# Recognition of a bacterial YCII-related domain-containing protein by a nanobody

Target sequence: MDSEDVPTVAYFLVLLHPAPSRDAAEPPWSAHVAFIDTMTELDVVLLGGEFGSPVAGAEAAYLLHTATRQEAETWAHKDPLVLDRYYVPEVVEWHLVGVAPGAIDPVLRLPK

Starting nanobody, numbered sequentially rather than by an antibody scheme: EVQLVESGGGLVQAGGSLRLSCVASGIILRKAVMAWYRQPPGNERDWVATIFRKKLYYADSVKGRFTVSRDNAKNTLYLQMNSLEPEDTATYYCWDLLEDIWGQGTLVTVSS

Computed backbone of the complex, before any changes:
């Protein structure tokens, strides 16, 4: 079976690990929100969230749609939380094989 | 060649106002994701504000006092700073997130 005949769709999961130099200082959460919103407007990020408890040390993650791993890493290192040395990003290539129709609400409707 | 040049810094008394400019060349500011950052003497850079299309984001410490605007005809980004406090003393930089280009900075000193 030749892989050239099957379209490949790759996504890049960015795992956010606490940086070794992280202290109790308040990180720039508002800058991070601006960054995520920018990626959303540019159709770069599909979803993101915080883990209920760390996964292999990571506290949060977001899923990027970029053509290459290098592009995803470039975006991840522009994250204000990474620039502030609050997190260290880990980029993992993830090949999605299925998504339920309507599984993700593109506009979050949070309780007041 | 992409260049960002900040200007308008200076010495101002607490409670005063100052407007910074960031003149861009080699890019179209209307299409850019632009941010203002500041670096207080002896400290790390702190995020101040982001502008992308019609969306504006501000750090909590400057909200209500600072306003970002853009003049497309002059390809110039502005930061209007009102009700200045000594804690606003810093070198102010503009940043083009997509091109990853920083200006050289302009010093703002707020005296008590």
């Amino acid at each position: 079976m030749d892989s050239e005949d099957v379209p490949t769709v790759a996504y890049f999961l960015v795992l956010l690990h606490p940086a070794p130099s992280r202290d109790a200082a308040e990180p720039p959460w508002s800058a991070h929100v601006a960054f995520i919103d920018t990626m959303t407007e540019l159709d770069v990020v599909l979803l993101g969230g915080e883990f209920g408890s760390p996964v292999a040390g990571a506290e949060a993650a977001y899923l990027l749609h970029t053509a290459t791993r290098q592009e995803a890493e470039t975006w991840a290192h522009k994250d204000p939380l990474v620039l502030d040395r609050y997190y260290v990003p880990e980029v993992v290539e993830w090949h999605l094989v299925g998504v339920a129709p309507g599984a993700i609400d593109p506009v979050l409707r949070l309780p007041k | 060649e992409v260049q960002l040049v900040e200007s308008g810094g200076g010495l101002v008394q607490a409670g005063g106002s100052l407007r910074l400019s960031c003149v861009a060349s080699g890019i179209i500011l209307r299409k850019a994701v632009m941010a203002w950052y500041r670096q207080p003497p002896g400290n790390e850079r702190d995020w101040v504000a982001t502008i992308f299309r019609k969306k504006l984001y501000y750090a909590d410490s400057v909200k209500g006092r600072f306003t970002v605007s853009r003049d497309n005809a002059k390809n110039t980004l502005y930061l209007q700073m009102n009700s200045l406090e000594p804690e606003d003393t810093a070198t102010y930089y503009c940043w083009d997130l997509l091109e990853d280009i920083w200006g050289q900075g302009t010093l703002v000193t707020v005296s008590s």

None of these nanobodies has been made or assayed, and every structure and binding effect described is a prediction.

## Round 1: I28T

The binder substitution I28T is predicted to be tolerated, with essentially no change. Neither isoleucine nor the smaller, polar threonine makes lasting contact with the target from this CDR1 position. The starting nanobody remains the template, the best design so far, on which each round is built and against which it is judged.

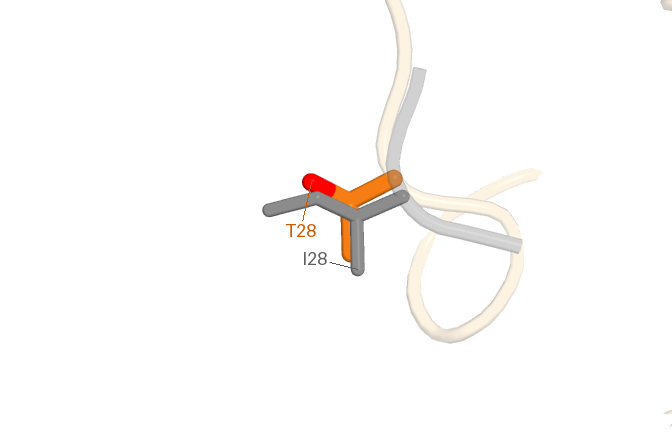
I28T, with no target residue near enough to draw; close-ups show old side chains in gray, new ones in orange and target residues in blue. In every panel, a dashed line is a polar contact in that particular model; only those that persist from model to model count as bonds in the text.

## Round 2: F52L, L97T, L98H

With F52L, L97T and L98H, the nanobody is predicted to bind worse. In the template, F52 of CDR2 lies against target T38, E41 and L42. In CDR3, both leucines touch target W75, and L97 also meets target K78 with its side chain and a backbone hydrogen bond. The variant cannot be placed reliably. Reduced nonpolar surface may be responsible, though no single substitution can be blamed.

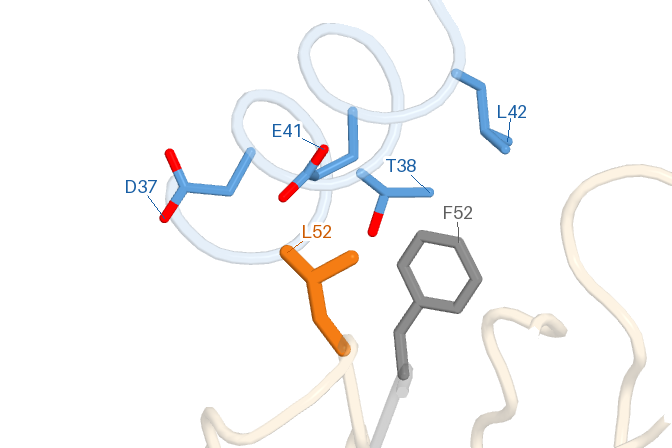
F52L beside target D37, T38, E41 and L42.

## Round 3: Y57K, L98V

Y57K and L98V together are predicted to be very damaging. Binder Y57, in CDR2, rests on target A34 and D37 and hydrogen-bonds to the latter. Lysine could in principle pair with the aspartate, but lacks a flat ring to cover the helix, while valine shortens the side chain that reaches target W75. No dependable binding geometry emerges, and the template stands.

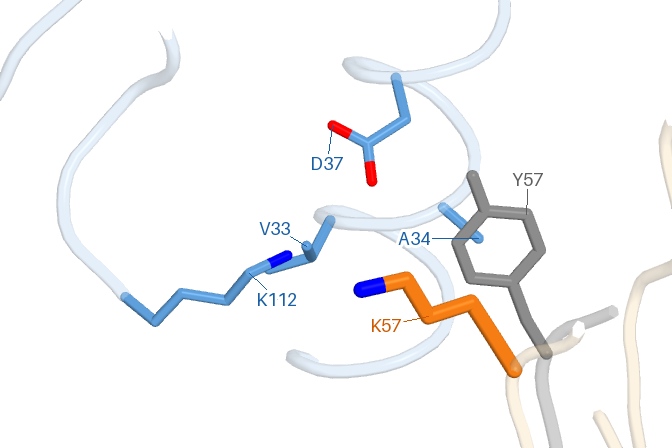
Y57K with target V33, A34, D37 and K112.

## Round 4: V33N, F52H, K55N

The combination of V33N, F52H and K55N is predicted to be highly advantageous. In CDR1, V33 simply touches target T38, whereas N33 hydrogen-bonds to it and to the backbone of target A34. H52 exchanges phenylalanine's nonpolar contacts for hydrogen bonds to target T38 and E41, and leans on target D37. N55 gives up lysine's salt bridges to target D37 and E41 and makes no lasting contact.

The binder also shifts. Its W47 moves from target S30 to P28, its Y57 leaves target D37, and its E44 and R53 settle against target R85 and E41, respectively. Short polar side chains plausibly suit the exposed hydroxyl and carboxylate of this helix, although the credit cannot be divided. All three substitutions enter the template.

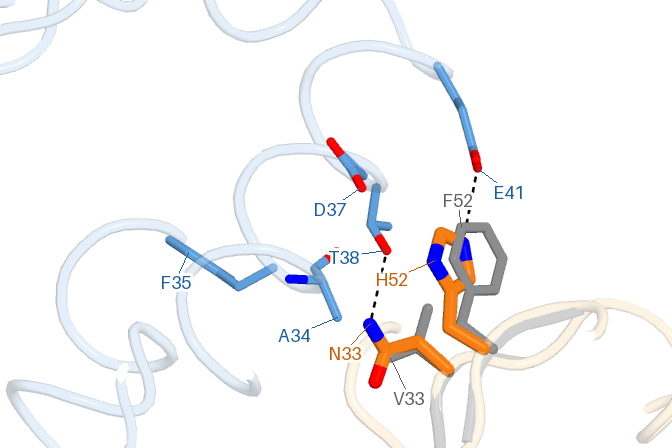
F52H and V33N with target A34, F35, D37, T38 and E41, the old binder superposed on the new pose.

## Round 5: N33I, Y57N, Y58K

A variant carrying N33I, Y57N and Y58K is far less likely to bind, by the model. Isoleucine cannot reproduce the side-chain hydrogen bonds of N33, and asparagine removes the ring that Y57 now lays over target S30 and A34. Binder Y58 only grazes target S30. The first two changes therefore seem the likelier causes, but the complex is too uncertain to show this.

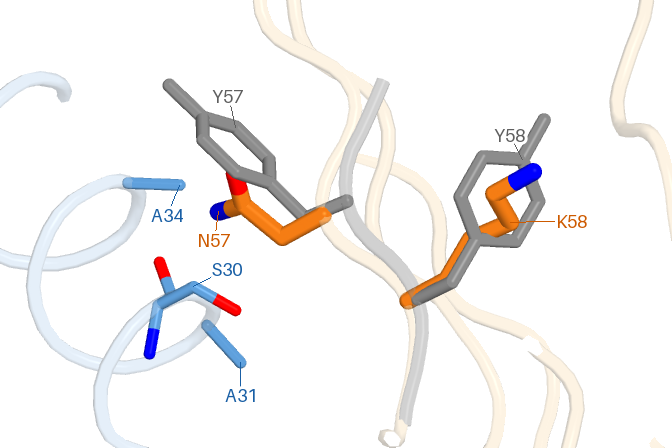
Y57N and Y58K near target S30, A31 and A34, overlaid on the template's pose.

## Round 6: H52K, Y57F, L97F

Introducing H52K, Y57F and L97F is predicted to be severely harmful. Lysine replaces the compact ring bonded to target T38 and E41 with a flexible chain, and position 57 loses its hydroxyl. Phenylalanine adds bulk where L97 fits among target F35, T38 and K78. With no trustworthy placement of the variant, these effects cannot be separated.

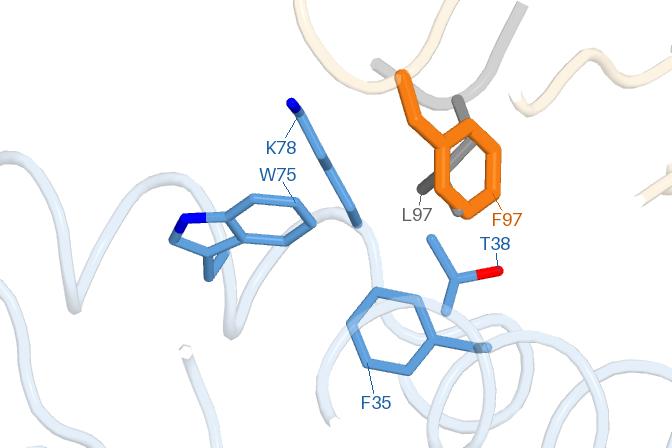
L97F among target F35, T38, W75 and K78.

## Round 7: L97F

On its own, L97F is predicted to make the nanobody bind much worse. This substitution is thus enough to leave the complex unsettled. An aromatic ring might seem a natural partner for target F35, but the site probably favors leucine's shape, which fills the space while its backbone bonds to target K78. The template keeps L97.

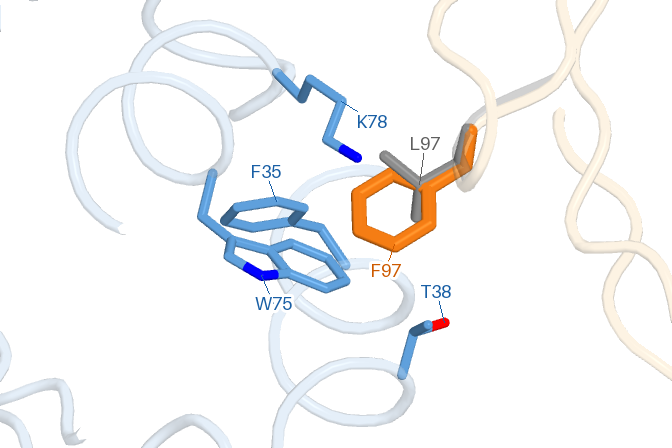
L97F with target F35, T38, W75 and K78, superposed on the template's pose.

## Round 8: Y58V, L98I

Y58V with L98I is predicted to be helpful. V58, in CDR2, drops tyrosine's marginal contact with target S30. I98 keeps the backbone hydrogen bond to target K78 that L98 makes in the template, but lies on target T38 and L42 instead of W75. Neighboring L97 loses its side-chain contacts with target T38 and K78. Isoleucine's different branching may fit the helix better, though removing Y58 could also contribute. Both substitutions are carried forward.

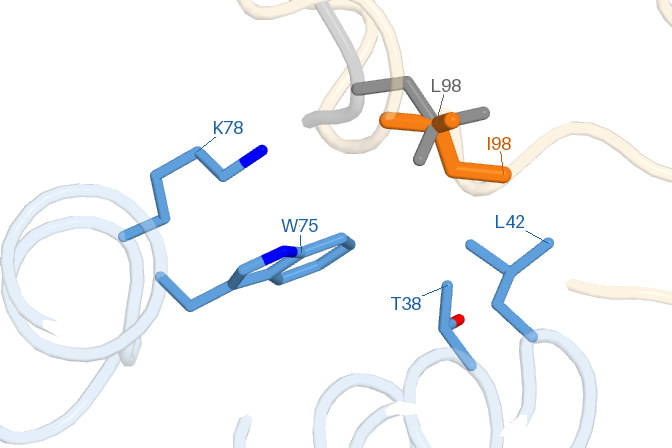
L98I amid target T38, L42, W75 and K78.

## Round 9: I28D

I28D makes the nanobody more likely to bind, by the model. Like isoleucine, the aspartate has no persistent partner on the target, and the only contact gained is elsewhere, between binder L97 and target K78. The contacts do not explain the improvement. Since threonine made no difference in an earlier template, an indirect effect of charge or loop conformation is conceivable. D28 joins the template.

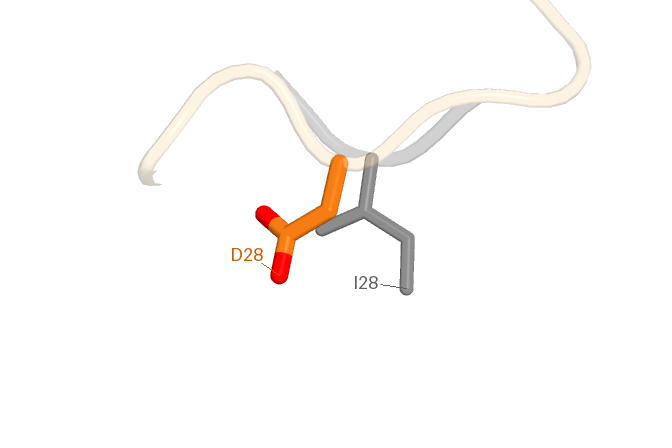
I28D, with no target residue within drawing range.

## Round 10: N33T, L97I

The pair N33T and L97I is predicted to be strongly damaging. T33 still hydrogen-bonds to target T38 but misses the backbone of target A34, and binder H52 loses its own bond to target T38. I97 retains target F35 and the backbone bond to target K78, yet its side chain no longer rests on that lysine. These conservative changes appear to thin both the polar network and the nonpolar fit, and neither is kept.

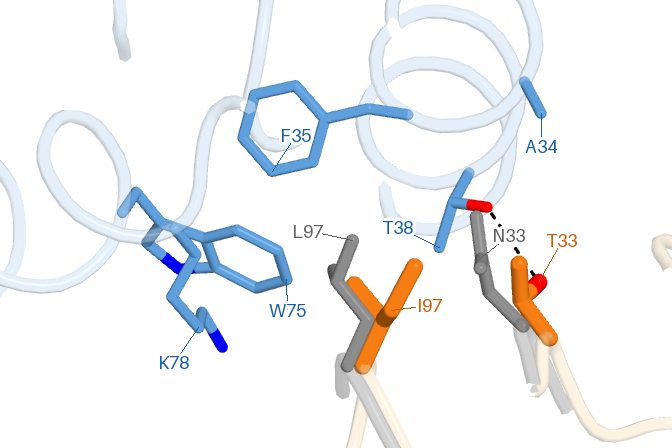
L97I and N33T with target A34, F35, T38, W75 and K78.

## Round 11: R53K, Y57F, W95R

With R53K, Y57F and W95R, binding is predicted to be far worse. Lysine preserves the charge with which R53, in CDR2, pairs with target E41, and phenylalanine preserves the ring at 57. The more drastic change is in CDR3, where W95 covers target K78 and L83. Arginine would bring positive charge near that lysine, a possible reason why no convincing complex is found.

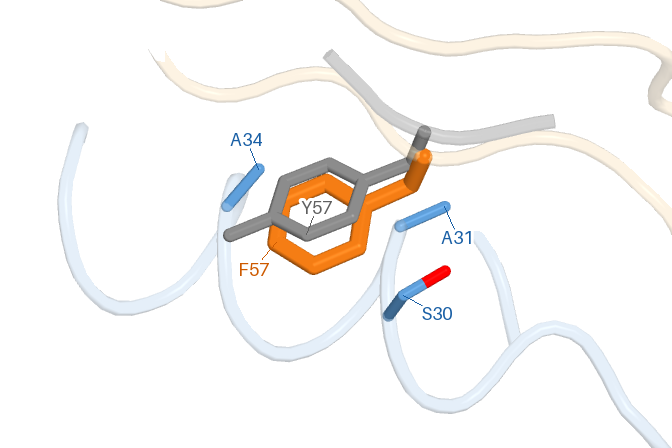
Y57F near target S30, A31 and A34, laid onto the template's pose.

## Round 12: N33H, T50V, W95E

N33H, T50V and W95E are jointly predicted to be very harmful. Histidine is polar but may be too large for asparagine's place beside target A34 and T38. T50, in CDR2, only brushes target A31 and A34. Glutamate at 95 could complement target K78, but cannot cover target L83 as tryptophan does. The variant's position is unresolved, so these explanations remain tentative.

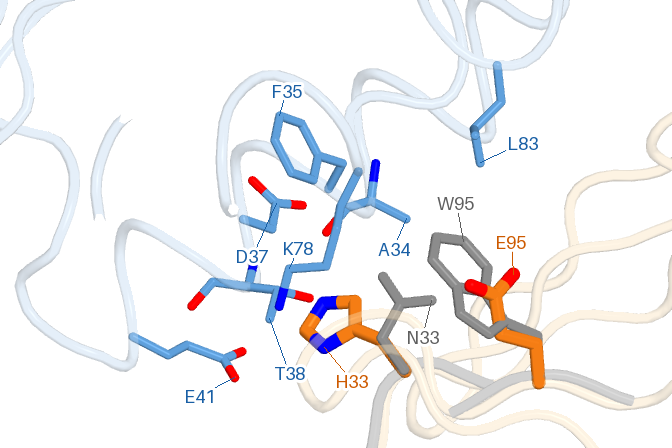
N33H and W95E with target A34, F35, D37, T38, E41, K78 and L83, overlaid on the template's pose.

## Round 13: R53F, Y57T, L97N

By the model, R53F, Y57T and L97N leave the nanobody much less likely to bind. Phenylalanine cannot form the salt bridge to target E41, threonine offers less surface to target S30 and A34, and asparagine puts a polar amide where leucine meets target F35. Any of these could account for the lack of a well-defined complex.

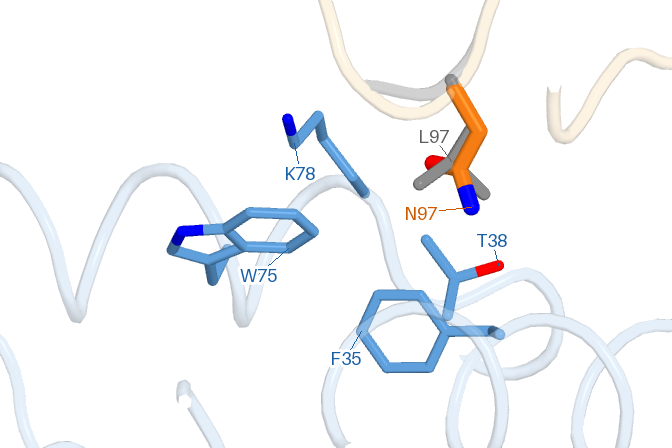
L97N with target F35, T38, W75 and K78, superposed on the template's pose.

## Round 14: L97F

L97F, applied alone to the present template, is again predicted to be highly damaging. Leucine here contacts target F35 and K78, and the phenylalanine variant finds no reliable orientation. The repacking around I98 has apparently not made the site any more hospitable to a ring.

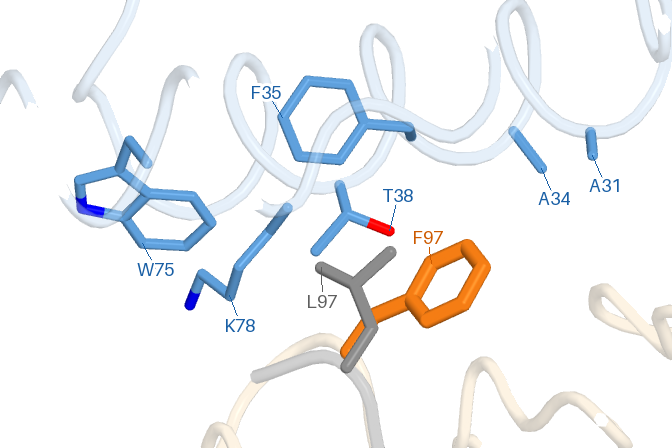
L97F surrounded by target A31, A34, F35, T38, W75 and K78.

## Round 15: Y57T, I98L

The variant with Y57T and I98L is predicted to bind far worse. It alters the side chains covering target S30 and A34 at one end of the helix and T38 and L42 at the other, and its placement is uncertain. Because earlier templates accommodate L98, suspicion falls more on the loss of Y57, although Y57T is not examined alone.

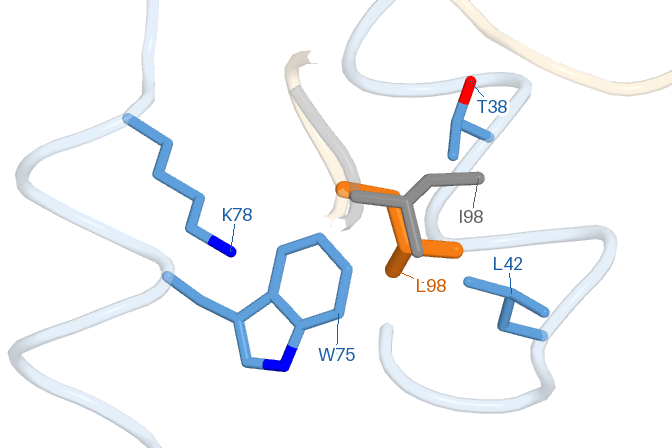
I98L beside target T38, L42, W75 and K78.

## Round 16: N33D, Y57S, L97R

Combining N33D, Y57S and L97R is predicted to be severely damaging. Aspartate matches asparagine in shape but cannot donate a hydrogen bond to a backbone carbonyl, and it brings negative charge toward an acidic helix. Serine removes the ring at 57, while arginine sets a positive charge beside target F35 and K78. No credible arrangement is obtained to distinguish these liabilities.

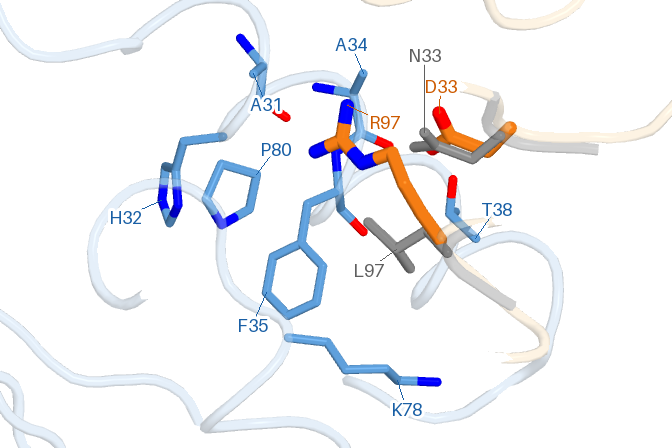
L97R and N33D with target A31, H32, A34, F35, T38, K78 and P80, laid onto the template's pose.

## Round 17: H52L, W95G, L97V

H52L, W95G and L97V together make binding far less likely, by the model. Leucine cannot supply histidine's hydrogen bonds to target T38 and E41, glycine removes the side chain covering target K78 and L83, and valine has less reach toward target F35. Polar and nonpolar contacts are probably both weakened, and the model cannot settle on a complex.

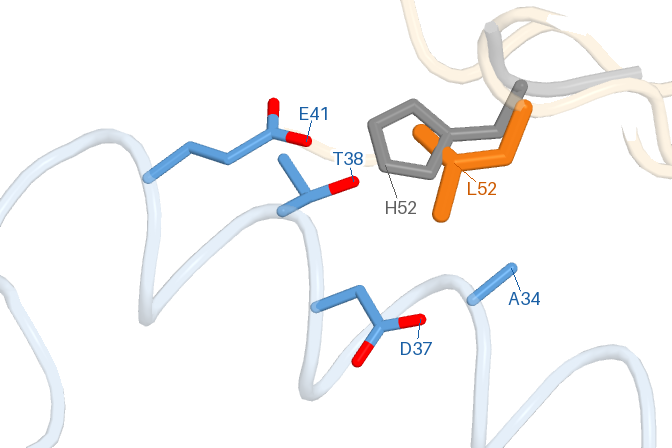
H52L near target A34, D37, T38 and E41, overlaid on the template's pose.

## Round 18: R30E, N33V, H52F

R30E, N33V and H52F are predicted to be strongly harmful as a set. Binder position 30, in CDR1, stays clear of the target with either charge. The restored V33 and F52 resume their original contacts with target T38, E41 and L42, at the expense of the hydrogen bonds made by N33 and H52.

Binder N55 and Y57 gain hydrogen bonds to target E41 and D37, respectively, but framework R45 and D46 lose their backbone bond and salt bridge to target R85. The result supports the value of the polar pair at 33 and 52, although R30E may play a part.

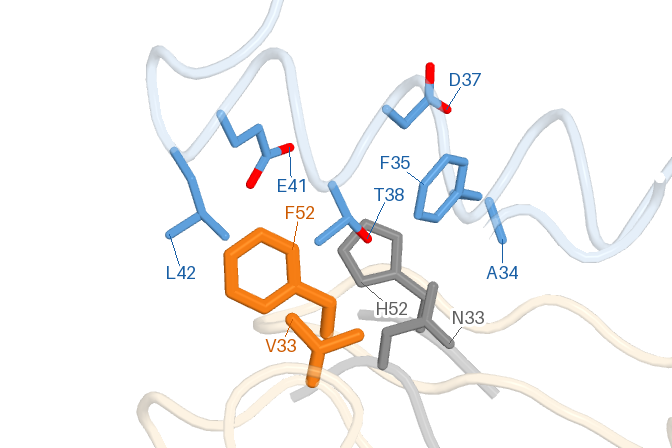
H52F and N33V with target A34, F35, D37, T38, E41 and L42.

## The resulting design

The best design is the template from round 9, which carries I28D, V33N, F52H, K55N, Y58V and L98I. Its interface is modelled with confidence, and it is predicted to bind far better than the starting nanobody.

Final sequence: EVQLVESGGGLVQAGGSLRLSCVASGIDLRKANMAWYRQPPGNERDWVATIHRKNLYVADSVKGRFTVSRDNAKNTLYLQMNSLEPEDTATYYCWDLIEDIWGQGTLVTVSS

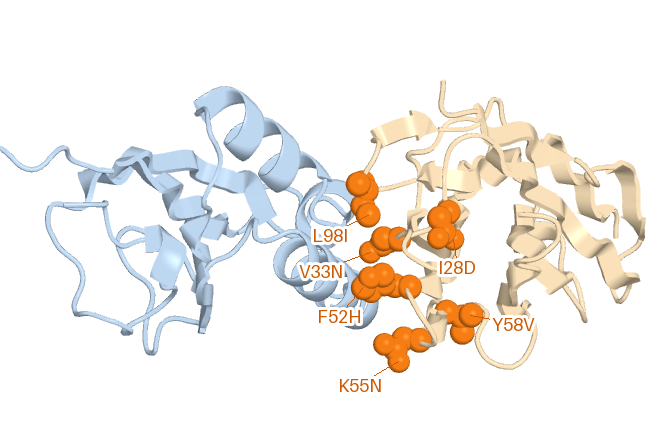
The final complex, with the target in pale blue, the binder in pale orange and side chains that differ from the start as orange spheres.

## What the target asks of a binder

Along the target helix bearing A34, T38 and E41, the predictions favor compact hydrogen-bonding side chains: asparagine at binder position 33 and histidine at 52. Binder R53 adds a salt bridge to target E41, and Y57 covers target S30 and A34.

In CDR3 they favor nonpolar residues of particular shape: tryptophan at 95 against target K78 and L83, leucine at 97 against target F35 and K78, and isoleucine at 98 against target T38 and L42. The backbones of 97 and 98 bond to target K78. The framework extends the interface, with Y37 on target L83, W47 on target P28 and A31, and E44, R45 and D46 around target R85. Away from the contacts, aspartate is favored at binder position 28, for reasons that remain unclear.

The clearest thing to avoid is phenylalanine at 97, which is predicted to be damaging by itself. The predictions also disfavor nonpolar replacements of the pair at 33 and 52, charge or truncation at 95, smaller or polar residues at 97, and replacement of R53 or Y57, although that evidence comes entirely from combined substitutions.